User: The target is the bacterial ribosomal silencing factor RsfS: MEPLLAILREAVDEKKAIDPVVLDLKNISSITDYFLICSGKTGVQVRSIVDNIMDKLSEAGIEQPSKEGYPEARWILLDFGNVVVHVMQETDREFYGLENLWHDAKLLN

The starting antibody Fv is: VH: QVQLVQSGAEVKKPGASVKVSCKGSGYTSGIYVVHWVRQAPGQRLEWIGEILYDTGFAKYNQKFKGRVTLTVDISASTAYMELSSLRSEDTAVYYCARGSREGSIFIPGIWGQGTLVTVSS VL: DVVMTQSPLSLPVTPGEPASISCRSSQSLLNDAGNSNLNWYLQKPGQSPQLLIYGASNRASGVPDRFSGSGSGTDFTLKISRVEAEDVGVYYCMQSLEHPYTFGQGTKVEIK

The predicted pose of the binder on its target:
Amino acid sequence: MEPLLAILREAVDEKKAIDPVVLDLKNISSITDYFLICSGKTGVQVRSIVDNIMDKLSEAGIEQPSKEGYPEARWILLDFGNVVVHVMQETDREFYGLENLWHDAKLLN
Amino acid sequence: QVQLVQSGAEVKKPGASVKVSCKGSGYTSGIYVVHWVRQAPGQRLEWIGEILYDTGFAKYNQKFKGRVTLTVDISASTAYMELSSLRSEDTAVYYCARGSREGSIFIPGIWGQGTLVTVSS
Amino acid sequence: DVVMTQSPLSLPVTPGEPASISCRSSQSLLNDAGNSNLNWYLQKPGQSPQLLIYGASNRASGVPDRFSGSGSGTDFTLKISRVEAEDVGVYYCMQSLEHPYTFGQGTKVEIK
């Protein structure tokens, strides 16, 4: 899973994703081990971040997950099982208070 | 398969409160938006609000702000809607709905069976 | 609030014939990513609403291909190419661009 996280973190960084964070959920959630959360200013940027993730996975020969919420591009989810990636518009991230998950989970960086 | 099961019908007097539960099963990822929508007899559907399941952060239709409270109990896989200061015009079927993962977590996609709340003196 | 207006409000149909329902919003539902935040629901008699179409034209899983959505901005159409008996119920459009989300009045489709 660490190699996957490294690919994901590089991909979002290349597209200047806003405030990327990795949350360790192993002591909080039974469903997944990590969230990677980041933002874009617009839906176009949110899609661009997701598209670059998919390109990096293809280059690494890693099976691509489905892209949930891609058409609307407000909050796109990529579910790898032990990692769930959240790419959100910055306004929705602020508006829905996702920051509270950060306070309850261990931040990894 | 994902299913939402709501609590049973309620009969209340004006001025009372009602709390409707919405228990989910089959959740696979951690983040969901649970919507609440009502339908009075012969009327169109009316959005009450939504709650982000994992954080408990809620947003409300201003029409109901001050009378409605949305909450979650993550360990019980259950969302709640409490409506206070009930009036006869609050008689309706109340639905919970989970966001559609296909289109967006913000679009009601999977619906509970509905809970009839009757407000009668 | 965004006002959603459907027409017709009542639509008696003969099985096997096409049906068309119009929905108009008081403002554009297009977002910056080019998605029209217009969704269609069917509420069959005695049932909860079910999602048919999201983003104006995308069919939800399990929805037969006789259902199609079109339109952009403020004017939208749901079409049923050949109505079947199981298609009876009330059809609602709903905008998901802005809170509060708002629904149209409903179009009751019934077999004549």

Where do they meet?

Model: The heavy chain covers target W75, F95 and Y96 and reaches E68, while the light chain lies against target G43, R47, P71 and E72. Numbering is sequential along each chain; antibody residues are marked heavy or light, and unmarked residues are the target's. All structures and outcomes here are computed predictions, with no binding measurements behind them.

User: What do heavy T28Q and heavy I105L do?

Model: This variant ranks lower than the start. Heavy I105 originally rests on W75, while heavy T28 has no consistent partner. The altered antibody cannot be placed reliably, so neither replacement can be singled out.

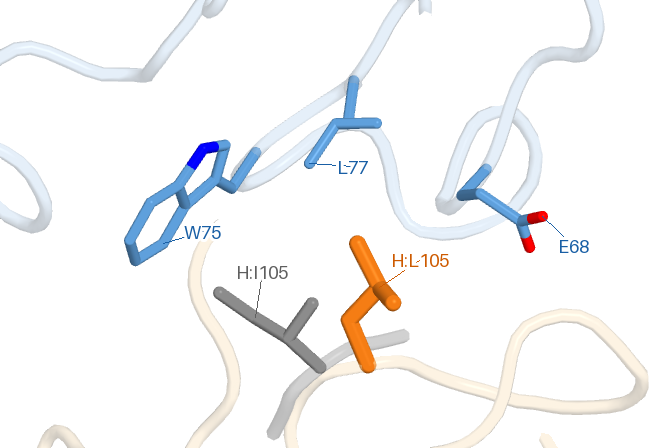
Heavy I105L near E68, W75 and L77, with the old side chain gray, the new one orange and target residues blue. In every panel, a dashed line is a polar contact in that particular model; a bond that most other predictions lack is treated as absent in the text.

User: And heavy E50W with heavy E102N?

Model: The pair is predicted to weaken binding. Heavy E50 hydrogen-bonds to Y96, whereas heavy E102 has no stable contact. Bulky tryptophan may disrupt that bond, though the new arrangement is uncertain.

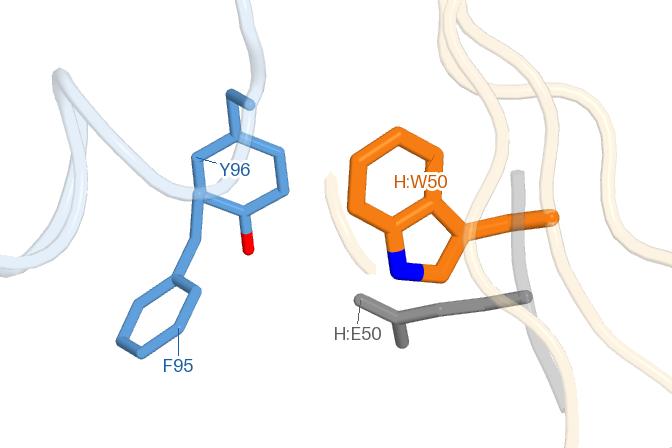
Heavy E50W beside target F95 and Y96.

User: How about heavy T55S, heavy F57W and heavy F106W?

Model: The modelled interface deteriorates. In the start, heavy T55 touches L101, heavy F57 meets F95 and Y96, and heavy F106 lies against R74, W75 and Y96. Larger rings may crowd this patch, but no dependable structure emerges to show it.

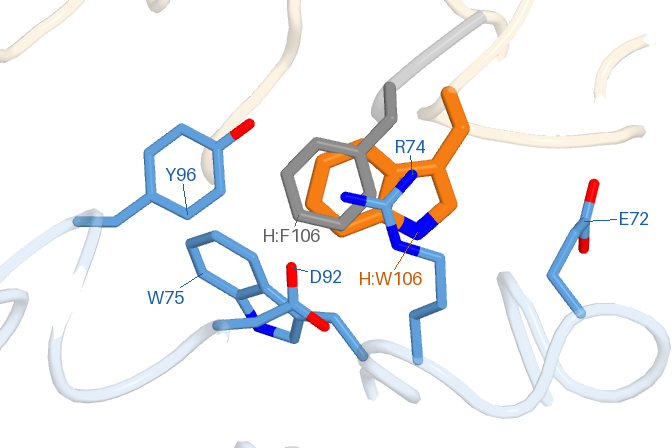
Heavy F106W among target E72, R74, W75, D92 and Y96.

User: What about heavy K59R and heavy R101S?

Model: They rank lower, so the start remains the current lead. Heavy K59 lies along F95 and Y96, and heavy R101 forms a salt bridge with E68. The variant's placement is unclear, but serine cannot supply that charge pairing.

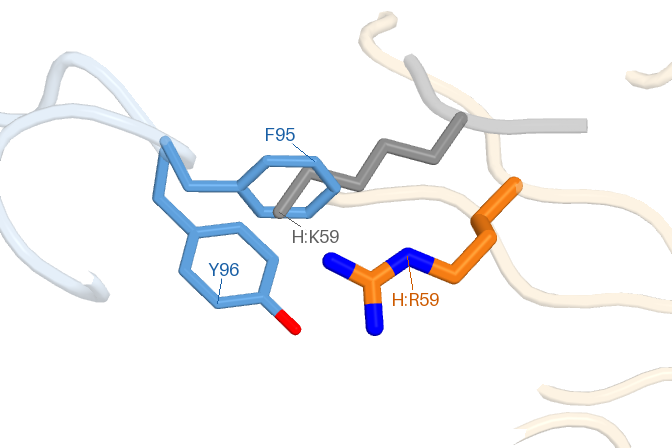
Heavy K59R beside target F95 and Y96.

User: What happens with heavy G103L, light N35Y and light S96N?

Model: The modelled interface improves greatly, making this the current lead. Light S96 only grazes E72 and R74, but the longer asparagine hydrogen-bonds to E72. Light Y35 keeps the packing against P71 and E72, and heavy 103 goes from marginal contacts to no steady one.

Elsewhere, heavy T55 gains a hydrogen bond to the Y96 backbone, heavy F57 reaches G97 and heavy F106 meets E72, while heavy I31 leaves F35. The new E72 bond plausibly helps, but no replacement is tested alone.

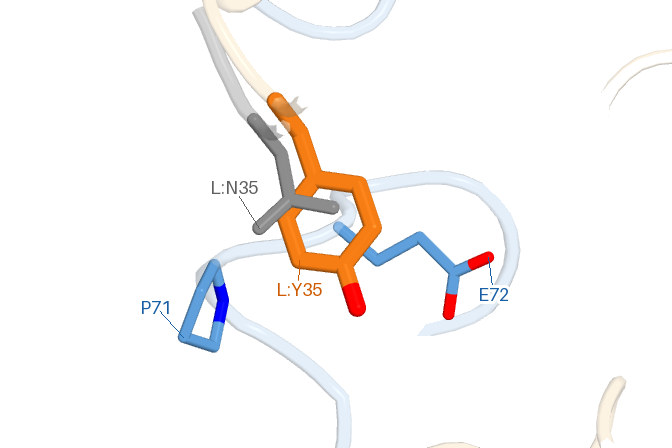
Light N35Y beside target P71 and E72.

User: How do heavy F106D and light A33D fare?

Model: They rank far below the current lead. Heavy F106 packs against E72, R74, W75 and Y96, and light A33 sits on G43, its backbone bonded to R47. The variant has no reliable placement; trading a ring for a negative charge beside E72 is a likely cost.

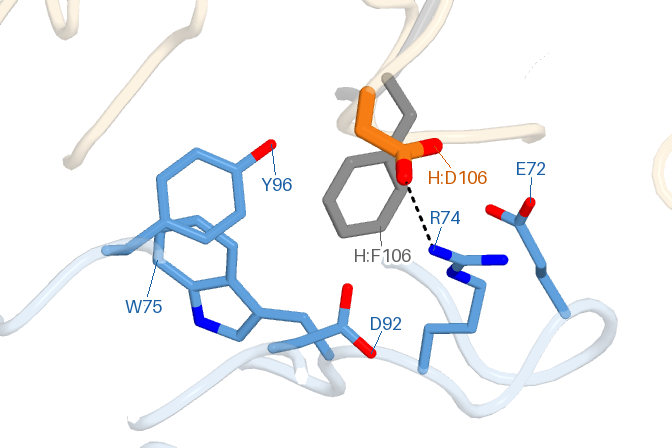
Heavy F106D among target E72, R74, W75, D92 and Y96.

User: And heavy F57A with light H99Y?

Model: This pair is predicted to strengthen binding and is carried forward. Light 99 exchanges packing against F95 for hydrogen bonds to R74 and Y96, probably through tyrosine's far-reaching hydroxyl. Heavy 57 keeps Y96 despite shrinking, and touches F95 instead of G97. Light N37 gains a bond to E72 and light Y101 one to R74, while heavy F106 loses its E72 contact.

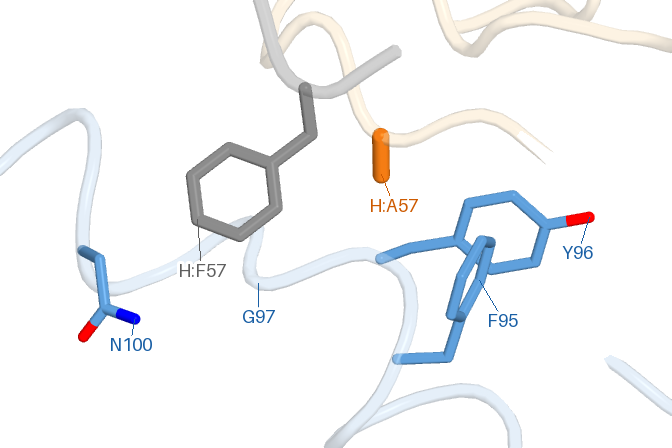
Heavy F57A near target F95, Y96, G97 and N100.

User: What comes of heavy S104F and light D32Y?

Model: Predicted binding weakens sharply. Heavy 104 loses its hydrogen bond to E72. Light D32 bonds to the backbone of G43 and V44, whereas tyrosine merely brushes V44. Small polar side chains seem better suited to these spots than rings.

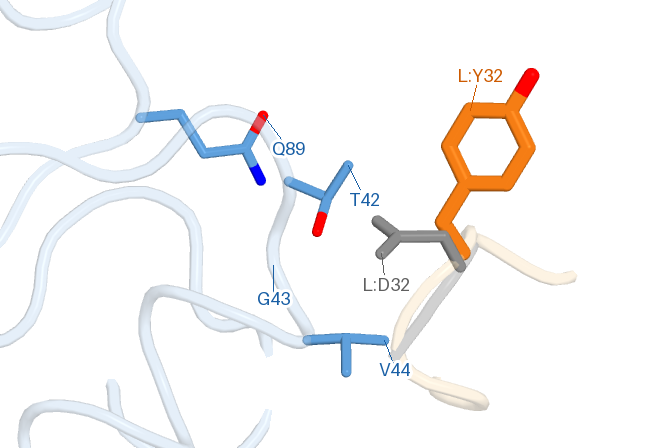
Light D32Y near target T42, G43, V44 and Q89.

User: What of heavy V33W, light A33L and light Y35K?

Model: The variant ranks much lower. In the current lead, heavy V33 touches Y96, light A33 fits against G43, and light Y35 covers P71 and E72. Crowding or loss of the tyrosine ring could be responsible, but the new geometry is unresolved.

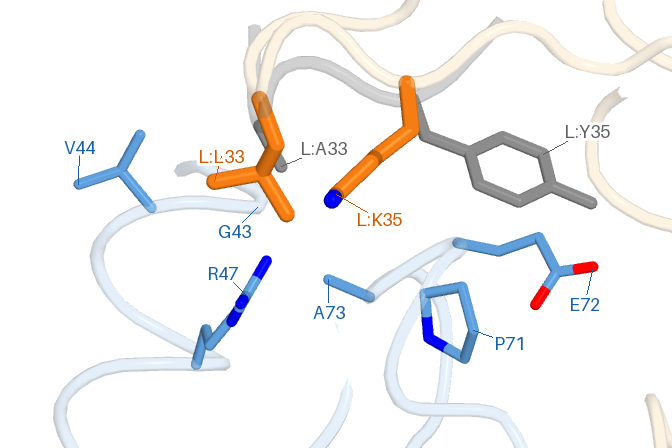
Light A33L and light Y35K near target G43, R47, P71 and E72.

User: And heavy E50V plus light N31R?

Model: The modelled interface deteriorates badly. Valine cannot keep heavy E50's hydrogen bond to Y96. Light 31 gives up its bond to the E72 backbone and puts a positive charge against R74, probably causing repulsion. The bonds from light D32 to V44 and light N37 to E72 also disappear.

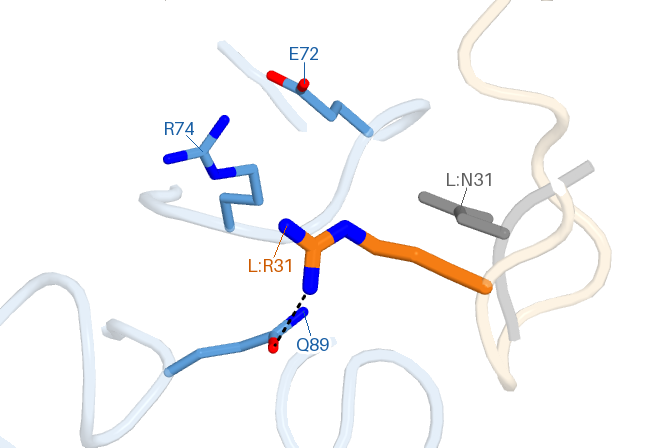
Light N31R near target E72, R74 and Q89.

User: What do heavy G30L and heavy I105K do?

Model: They rank higher and join the current lead. Heavy 30, previously without a steady partner, now packs against target I31. Heavy K105 keeps the W75 contact and adds a salt bridge to E68; lysine's hydrocarbon stem and charged tip appear to suit both neighbours. Heavy L103 gains a backbone bond to G69, although light D32 loses its bond to V44.

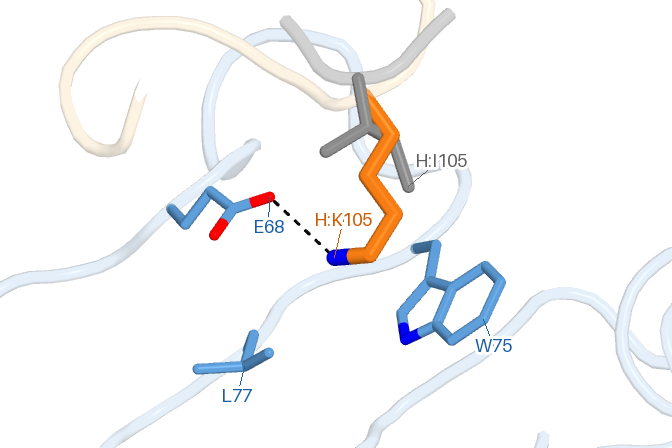
Heavy I105K beside target E68, W75 and L77.

User: How about heavy D54L and heavy E102G?

Model: The ranking is essentially unchanged, and the current lead stays. Heavy 54 goes from grazing L101 to packing against target I31, F35, L101 and W102, while heavy G102 skims K67, E68 and G69. Losing heavy R101's salt bridge to D79 and light Y99's bond to Y96 may offset the added packing.

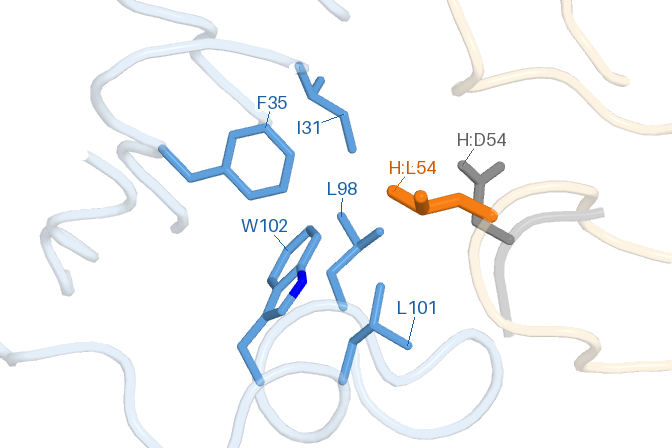
Heavy D54L among target I31, F35, L98, L101 and W102.

User: And heavy I31V, heavy E102G and light L97F?

Model: Binding is predicted to weaken. Heavy 31 retains W75, H86 and L98 and adds F35, while light 97 has no lasting contact either way. Heavy G102 makes only glancing contact, and its neighbours lose their links to D79 and G69, perhaps because glycine loosens the loop.

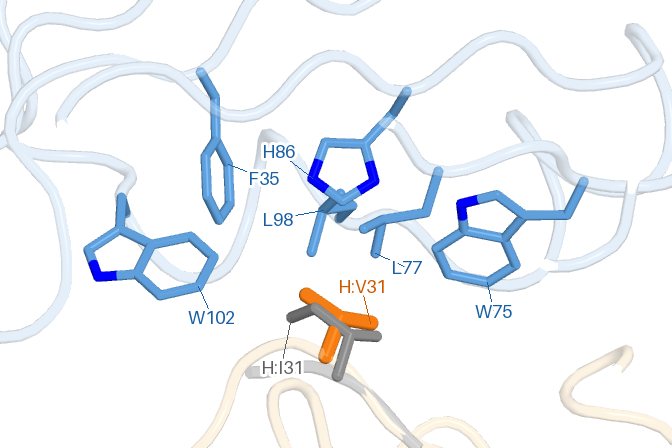
Heavy I31V near target F35, W75, H86 and L98.

User: What about heavy T55N with heavy E102G?

Model: This variant ranks far lower. Heavy 55 keeps both its Y96 backbone bond and its L101 contact, and heavy G102 just brushes E68, so local contacts do not explain the drop. Losses elsewhere may matter: heavy A57 with F95, heavy R101 with D79, and light N37 with E72.

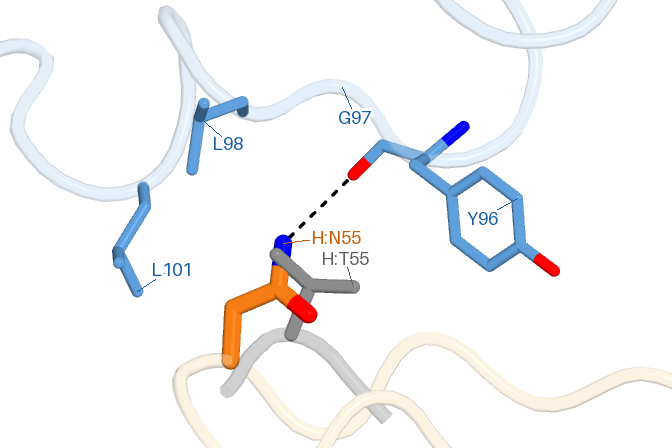
Heavy T55N beside target Y96, G97, L98 and L101.

User: What if heavy I31V, heavy T55N and heavy E102G are combined?

Model: The modelled interface deteriorates severely. The antibody shifts, leaving heavy 31 and heavy 55 without their former partners and heavy G102 faintly touching D19. The bonds from light N96 to E72 and light Y99 to Y96 go too, so the disturbance spans both chains.

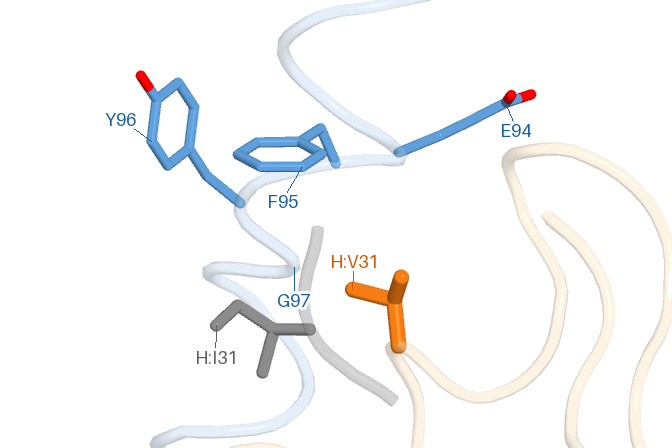
Heavy I31V, with the old binder laid onto the new pose, near target E94, F95, Y96 and G97.

User: And heavy I31V with heavy D54L?

Model: The pair ranks lower. Heavy 31 keeps W75 but trades H86 and L98 for L77, and heavy L54 only grazes F35 and L101. Heavy K105 gains L77 and a bond to the W75 backbone but loses its E68 salt bridge, and heavy L103 loses G69. Those losses may outweigh the gains.

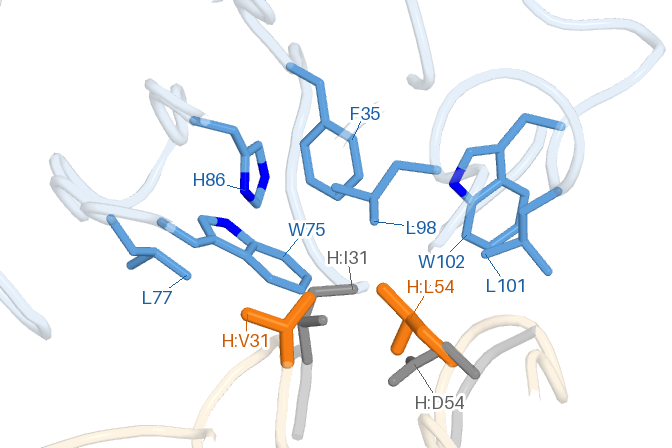
Heavy I31V and heavy D54L near target F35, W75, L77, H86, L98 and L101.

User: Which design ranks highest overall?

Model: The one carrying heavy G30L, F57A, G103L and I105K with light N35Y, S96N and H99Y. It ranks far above the start, with a confidently predicted interface: VH: QVQLVQSGAEVKKPGASVKVSCKGSGYTSLIYVVHWVRQAPGQRLEWIGEILYDTGAAKYNQKFKGRVTLTVDISASTAYMELSSLRSEDTAVYYCARGSRELSKFIPGIWGQGTLVTVSS VL: DVVMTQSPLSLPVTPGEPASISCRSSQSLLNDAGYSNLNWYLQKPGQSPQLLIYGASNRASGVPDRFSGSGSGTDFTLKISRVEAEDVGVYYCMQNLEYPYTFGQGTKVEIK

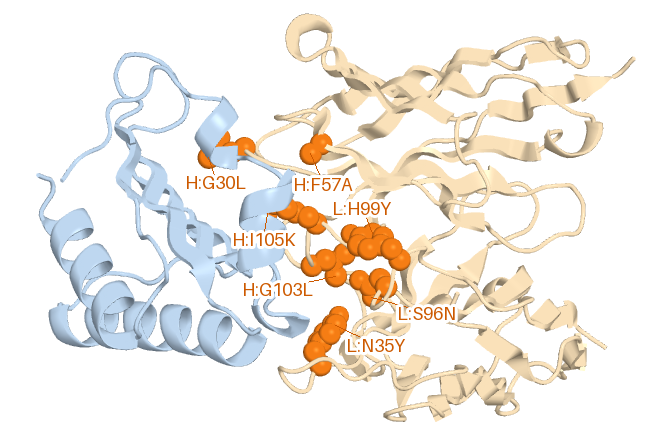
The final complex, with the target pale blue, the binder pale orange and side chains that differ from the start as orange spheres.

User: What does this target want from a binder?

Model: The predictions favor hydrophobic packing around W75 and Y96, supplied by heavy I31, heavy L52 and heavy F106, with heavy L30 reaching target I31. Around that patch they favor hydrogen-bonding side chains: heavy E50, heavy T55 and light Y99 for Y96; light Y99 and light Y101 for R74; and heavy S104, light N31, light N37 and light N96 for E72. Positive charges at heavy 101 and heavy 105 complement the acidic E68 and D79 region, while compact light D32 and light A33 fit beside G43.

Because the replacements come in groups, individual preferences remain inferences. The predictions disfavor a negative charge at heavy 106, a positive one at light 31, and bulky rings at heavy 50, heavy 104 or light 32. They show no benefit from glycine at heavy 102, or from extra packing that comes at the expense of hydrogen bonds and salt bridges.